The starting design was a nanobody (VHH) of 121 residues, modelled against a Sel1 repeat family protein from Pseudomonas mangrovi, or possibly one domain of it. It sat with its three CDRs and part of its framework against the target's N-terminal region.

Target sequence: MRVALWLLDQPRIGQTMSVKRIAGHLLKTPARQGVVQAQARLGQLLCSDCDNQRDRRIGMQLLRQAARAGDRRASELALRLERKGSCREL

Starting design: QVQLQESGGGLVQAGGSLRLSCAASGRTDGIDNMGWFRQAPGTEREFVAAIIWSGGSTYYADSVKGRFTISIDKAKNTVYLQMNSLKPEDTAVYYCAALVRLPDGSRETYWGQGTQVTVSS

Residues were numbered sequentially along each chain, not by an antibody scheme. Binder Asn33, Phe37, Ala97, Leu99 and Thr109 gathered around target Trp6, and CDR2 covered target Val3. Framework side chains met target Leu7, Ile13, Thr16 and Ile22. All structures, and every gain or loss described here, were computed rather than measured. Each candidate carried substitutions in the binder and was compared with the parent sequence, meaning the best design up to that point.

The first candidate, p.Tyr59Leu + p.Ala97Phe, replaced a CDR2 tyrosine lying on target Val3 and Leu26 and a CDR3 alanine touching target Trp6. For binding, this presumably made it far inferior to the parent sequence. No reliable pose emerged. Leucine may have covered too little surface, or phenylalanine may have crowded the tryptophan.

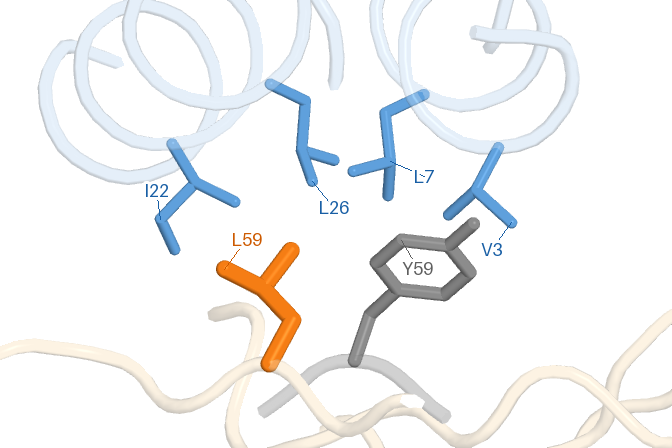
Binder p.Tyr59Leu near target Val3, Leu7, Ile22 and Leu26, with the old side chain gray, the new one orange and target residues blue. The close-ups each come from a single predicted structure, whose polar contacts are dashed; a bond that most other predictions lack is treated as absent in the text.

In p.Asp32Trp + p.Ala50Met + p.Ile52Met, the CDR1 aspartate had formed a salt bridge with target Arg2, and both CDR2 residues had rested on target Val3. This binder was predicted to engage the target less tightly than the parent sequence. Its placement was uncertain, but the lost charge or the added bulk could have been responsible.

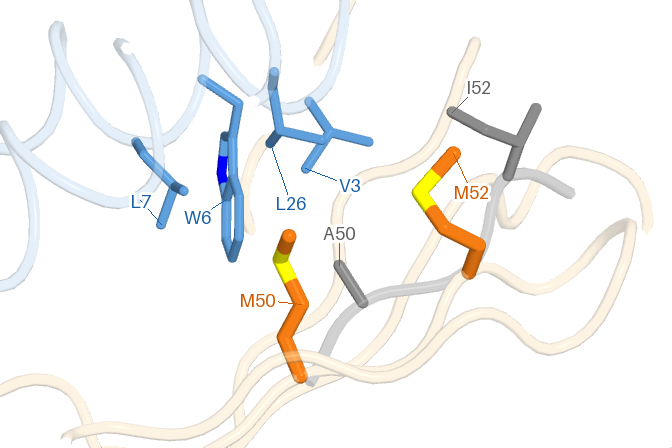
Binder p.Ala50Met and p.Ile52Met near target Val3, Trp6, Leu7 and Leu26.

Next, p.Asn33Gly + p.Tyr59Met altered a CDR1 contact with target Trp6 and the ring covering target Val3 and Leu26. The computed call was much worse, and no dependable complex was obtained. Glycine offers no side chain for packing, and flexible methionine may have been a poor stand-in for a flat ring.

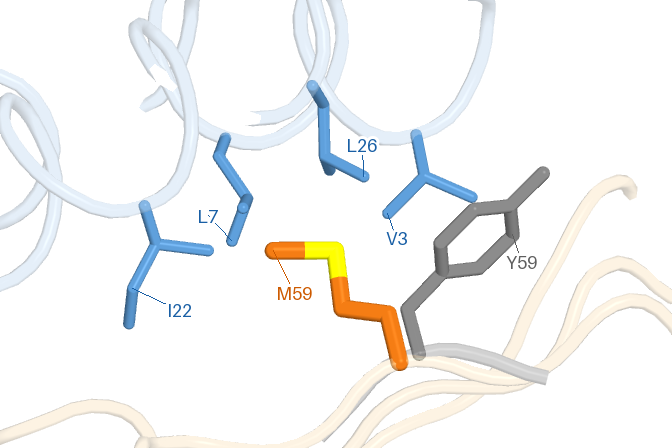
Binder p.Tyr59Met near target Val3, Leu7, Ile22 and Leu26.

The CDR1 pair p.Asp32Gly + p.Gly35Ala changed the salt-bridge partner of target Arg2 and a glycine that only grazed target Trp6. The modelled interface was plausibly more stable, and this candidate became the parent sequence. Gly32 made no persistent contact, whereas Ala35 packed against Trp6. Binder Phe37 lost that tryptophan, and binder Phe47 gained a backbone hydrogen bond to target Ser18. The added methyl may have filled a small gap, although neither substitution was tested alone.

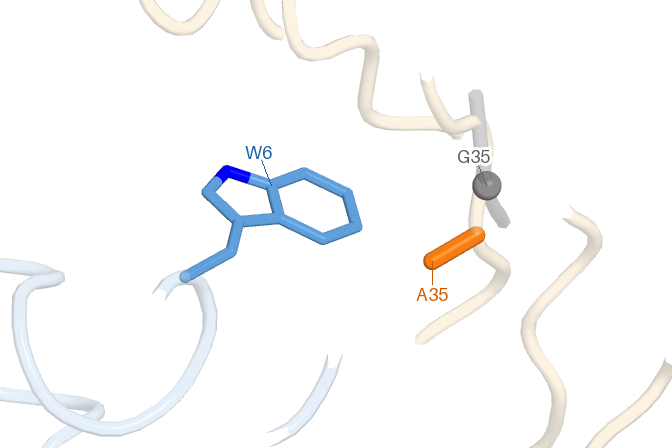
Binder p.Gly35Ala beside target Trp6.

Within CDR2, p.Ala50Lys + p.Tyr59Ser replaced an alanine now only brushing target Val3 and the tyrosine on target Val3 and Leu26. Predicted binding was far inferior to that of the parent sequence. The complex could not be placed with confidence. A charge and a small polar group probably suited this hydrophobic patch poorly.

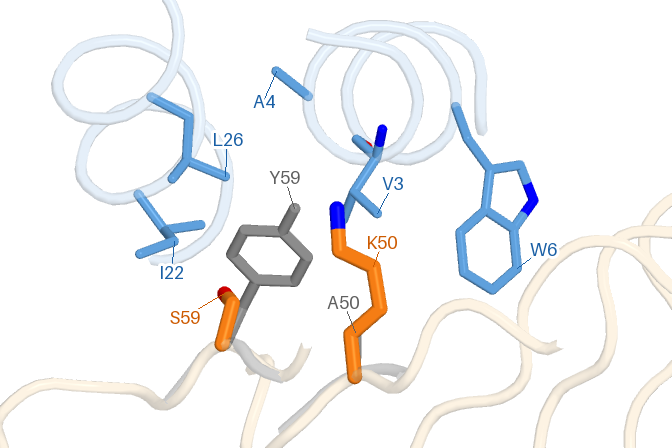
Binder p.Ala50Lys and p.Tyr59Ser, laid onto the earlier design's pose, near target Val3, Trp6, Ile22 and Leu26.

All three residues replaced in p.Asn33Ser + p.Leu99Gly + p.Thr109Lys had touched target Trp6, and the CDR3 threonine had also hydrogen-bonded to it and to target Gln10. This binder was expected to hold the target much less tightly. No credible pose was found. The substitutions probably stripped packing from the tryptophan, and lysine could hardly reproduce the short reach of a threonine hydroxyl.

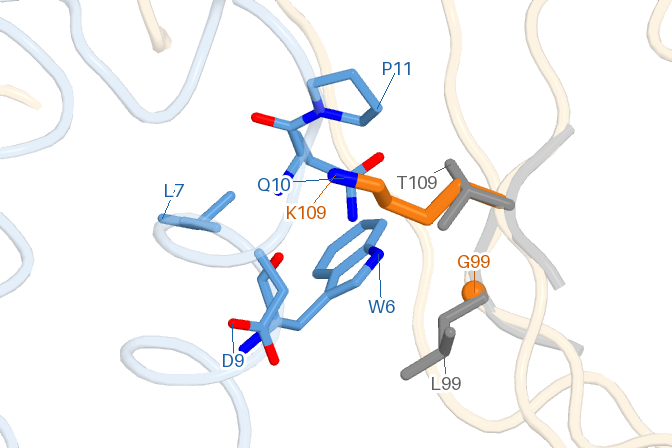
Binder p.Thr109Lys and p.Leu99Gly, laid onto the earlier design's pose, near target Trp6, Asp9 and Gln10.

With p.Ile52Trp + p.Ala97Val, side chains contacting target Val3 and Trp6, respectively, were enlarged. The predicted verdict was much worse. The binding mode was unresolved, but both replacements were hydrophobic, which suggested a problem of space rather than polarity.

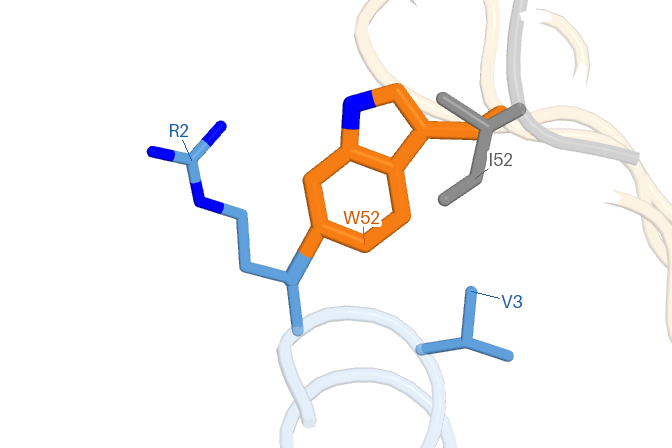
Binder p.Ile52Trp near target Arg2 and Val3.

The CDR3 candidate p.Ala97Asp + p.Ala98Gly + p.Thr109Arg changed an alanine against target Trp6, a neighbour that scarcely reached it, and the threonine bonded to target Trp6 and Gln10. The computed interface was plausibly far less stable, and no trustworthy pose remained. Burying a carboxylate beside the ring, loosening the backbone or losing the hydroxyl could each have been costly.

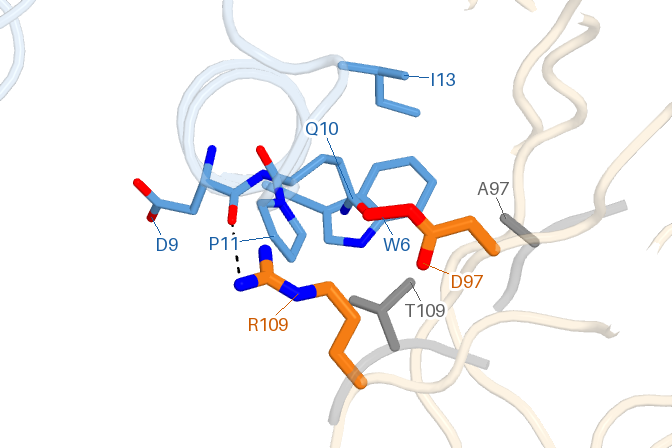
Binder p.Thr109Arg and p.Ala97Asp near target Trp6, Asp9, Gln10 and Ile13.

In p.Asn33His + p.Leu99Trp, aromatic rings replaced two residues flanking target Trp6. These presumably made the binder inferior to the parent sequence. Both new side chains still met Trp6, and His33 also reached target Val3, so the contacts did not explain the decline.

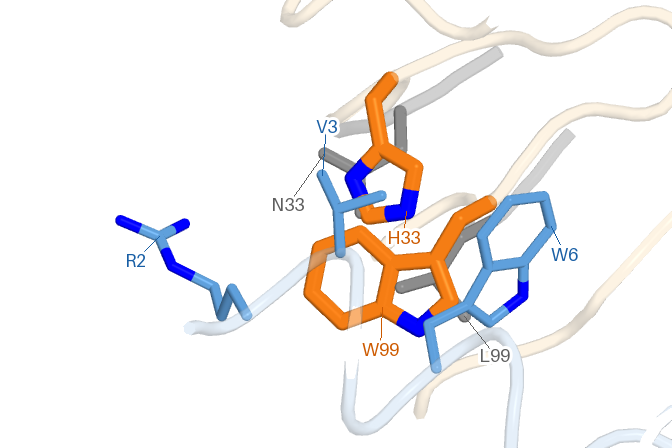
Binder p.Asn33His and p.Leu99Trp near target Arg2, Val3 and Trp6.

The pair p.Ala35Tyr + p.Ile52Val enlarged a contact with target Trp6 and shortened one with target Val3. This binder was modelled as engaging the target less tightly. Tyr35 touched target Trp6 and Leu7, and binder Phe37 regained Trp6, but Val52 only skimmed Val3. Binder Asn33 lost Trp6, and the hydrogen bonds to target Ser18 and Gln10 disappeared. The large ring may have pushed the partners out of register.

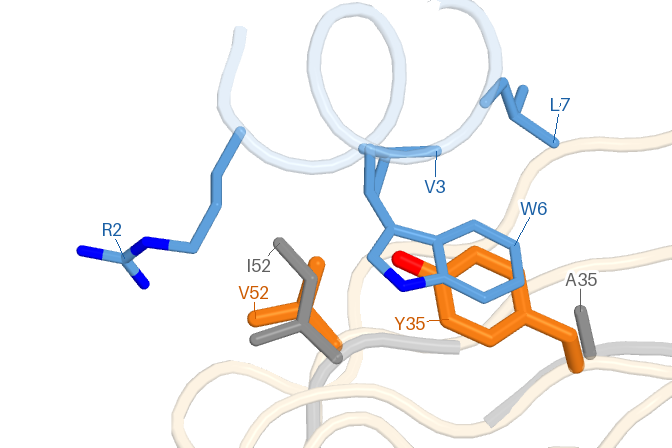
Binder p.Ala35Tyr and p.Ile52Val near target Val3, Trp6 and Leu7.

In p.Gly32Asp + p.Leu99Glu + p.Arg101Glu, only the CDR3 leucine had been in steady contact, with target Trp6. The computed call was better, and all three substitutions entered the parent sequence. Glu99 kept the Trp6 packing, Asp32 lightly touched target Arg2, and Glu101 made no lasting contact. No new salt bridge appeared, so the gain may have reflected general attraction between more acidic loops and an arginine-rich target.

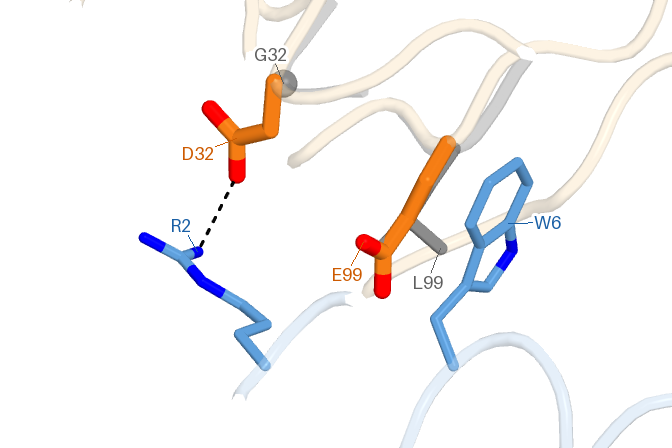
Binder p.Leu99Glu and p.Gly32Asp near target Arg2 and Trp6.

Next, p.Asn33Leu + p.Glu99Phe + p.Arg107Leu replaced two neighbours of target Trp6 and a CDR3 arginine close to the like-charged target Arg2. The predicted interface was plausibly much less stable. No convincing pose was obtained. Any relief of charge repulsion was apparently outweighed, perhaps because this edge of the site favoured polar groups.

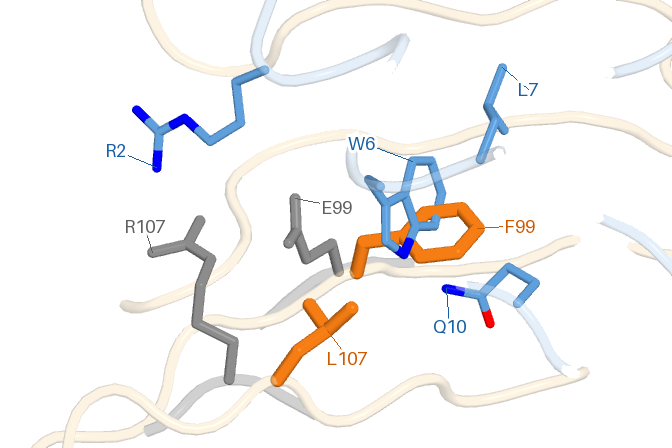
Binder p.Arg107Leu and p.Glu99Phe, laid onto the earlier design's pose, near target Arg2, Trp6 and Gln10.

The candidate p.Asn33Phe + p.Ala50Pro altered a contact with target Trp6 and a marginal one with target Val3. It was presumably a poorer binder than the parent sequence. Phe33 spread over target Arg2, Val3 and Trp6, and Pro50 met Val3. Binder Phe37 regained Trp6 and binder Glu99 hydrogen-bonded to it. However, binder Ile52 left Val3, and the bonds to target Ser18 and Gln10 were lost, suggesting that the new packing came at the price of a shifted fit.

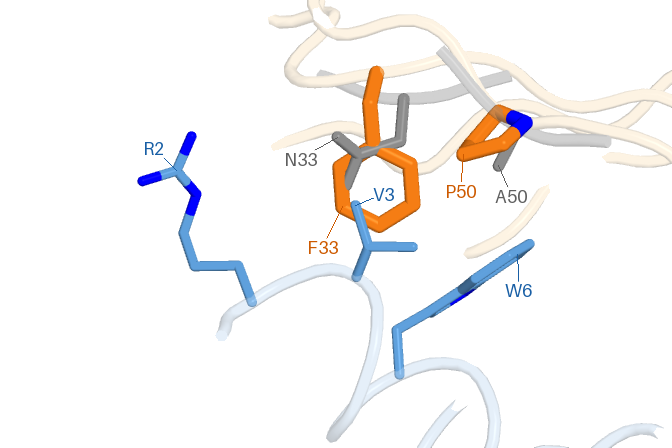
Binder p.Asn33Phe and p.Ala50Pro near target Arg2, Val3 and Trp6.

In p.Asp32Glu + p.Ile52Thr, the aspartate had been at the fringe of target Arg2 and the isoleucine had lain against target Val3. This binder was predicted to engage the target more tightly and became the parent sequence. Glu32 and Thr52 made only glancing contact with those same partners, leaving the gain unexplained by contacts. Close packing at binder position 52 seemed dispensable.

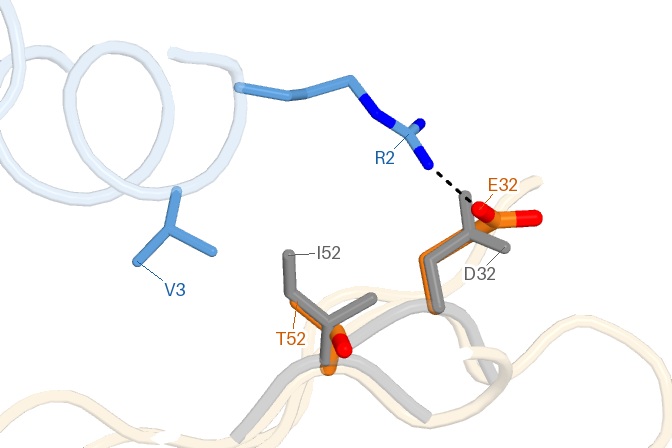
Binder p.Ile52Thr and p.Asp32Glu near target Arg2 and Val3.

The substitutions p.Glu32Tyr + p.Arg107Lys + p.Thr109Glu changed two residues beside target Arg2 and the threonine bonded to target Trp6 and Gln10. The modelled call was much worse, with no reliable placement. Threonine had now been exchanged unfavourably for either charge, hinting that its size and hydroxyl mattered, although other substitutions always accompanied the exchange.

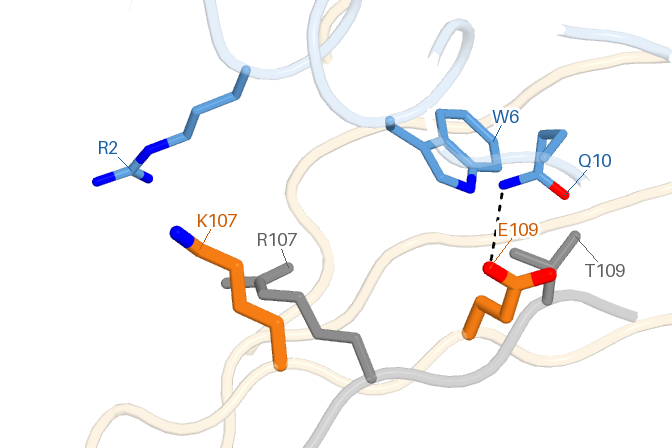
Binder p.Thr109Glu and p.Arg107Lys near target Arg2, Trp6 and Gln10.

In p.Ala50Leu + p.Thr52Lys, two CDR2 residues that scarcely reached target Val3 were lengthened. The computed interface was plausibly less stable. Both now packed on Val3, and Leu50 also met target Trp6. Binder Phe37 regained Trp6, and binder Glu99 formed a salt bridge with target Arg2. Yet binder Asn33 and Ala97 lost Trp6, and binder Phe47 stopped packing on target Ser18. Extra bulk may have displaced the tryptophan from its seat.

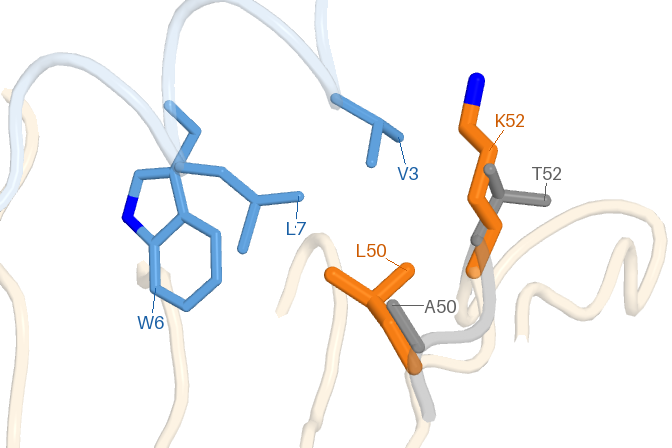
Binder p.Ala50Leu and p.Thr52Lys near target Val3, Trp6 and Leu7.

The best design overall therefore carried p.Asp32Glu + p.Gly35Ala + p.Ile52Thr + p.Leu99Glu + p.Arg101Glu relative to the start. It was predicted to bind far better than the starting design, with moderate confidence in the modelled interface.

Final design: QVQLQESGGGLVQAGGSLRLSCAASGRTDGIENMAWFRQAPGTEREFVAAITWSGGSTYYADSVKGRFTISIDKAKNTVYLQMNSLKPEDTAVYYCAAEVELPDGSRETYWGQGTQVTVSS

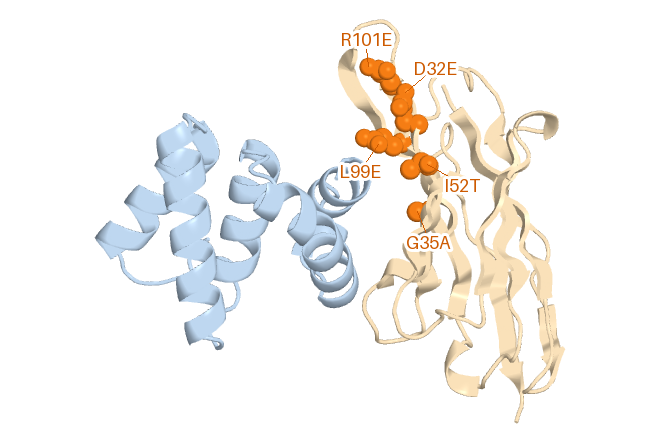
The whole final complex, with the target pale blue, the binder pale orange and side chains differing from the start as orange spheres.

Taken together, the predictions favoured a close fit around target Trp6, built from small alanines at binder positions 35 and 97, Asn33, Glu99, and a Thr109 that hydrogen-bonded to target Trp6 and Gln10. They also favoured keeping binder Tyr59 over target Val3 and Leu26, with compact Ala50 and Thr52 nearby. The framework aromatics Phe37, Phe47 and Trp111, which were never varied, covered target Leu7, Ile13, Val19 and Ile22, and the Phe47 backbone bonded to target Ser18. Acidic residues at binder positions 32, 99 and 101 appeared to suit this basic target. The predictions disfavoured bulkier groups at binder positions 35, 50 and 97, aromatic rings at 32, 33 and 99, and replacement of Tyr59 or Thr109. Because substitutions were always tested in groups, these preferences remained inferences for any single position.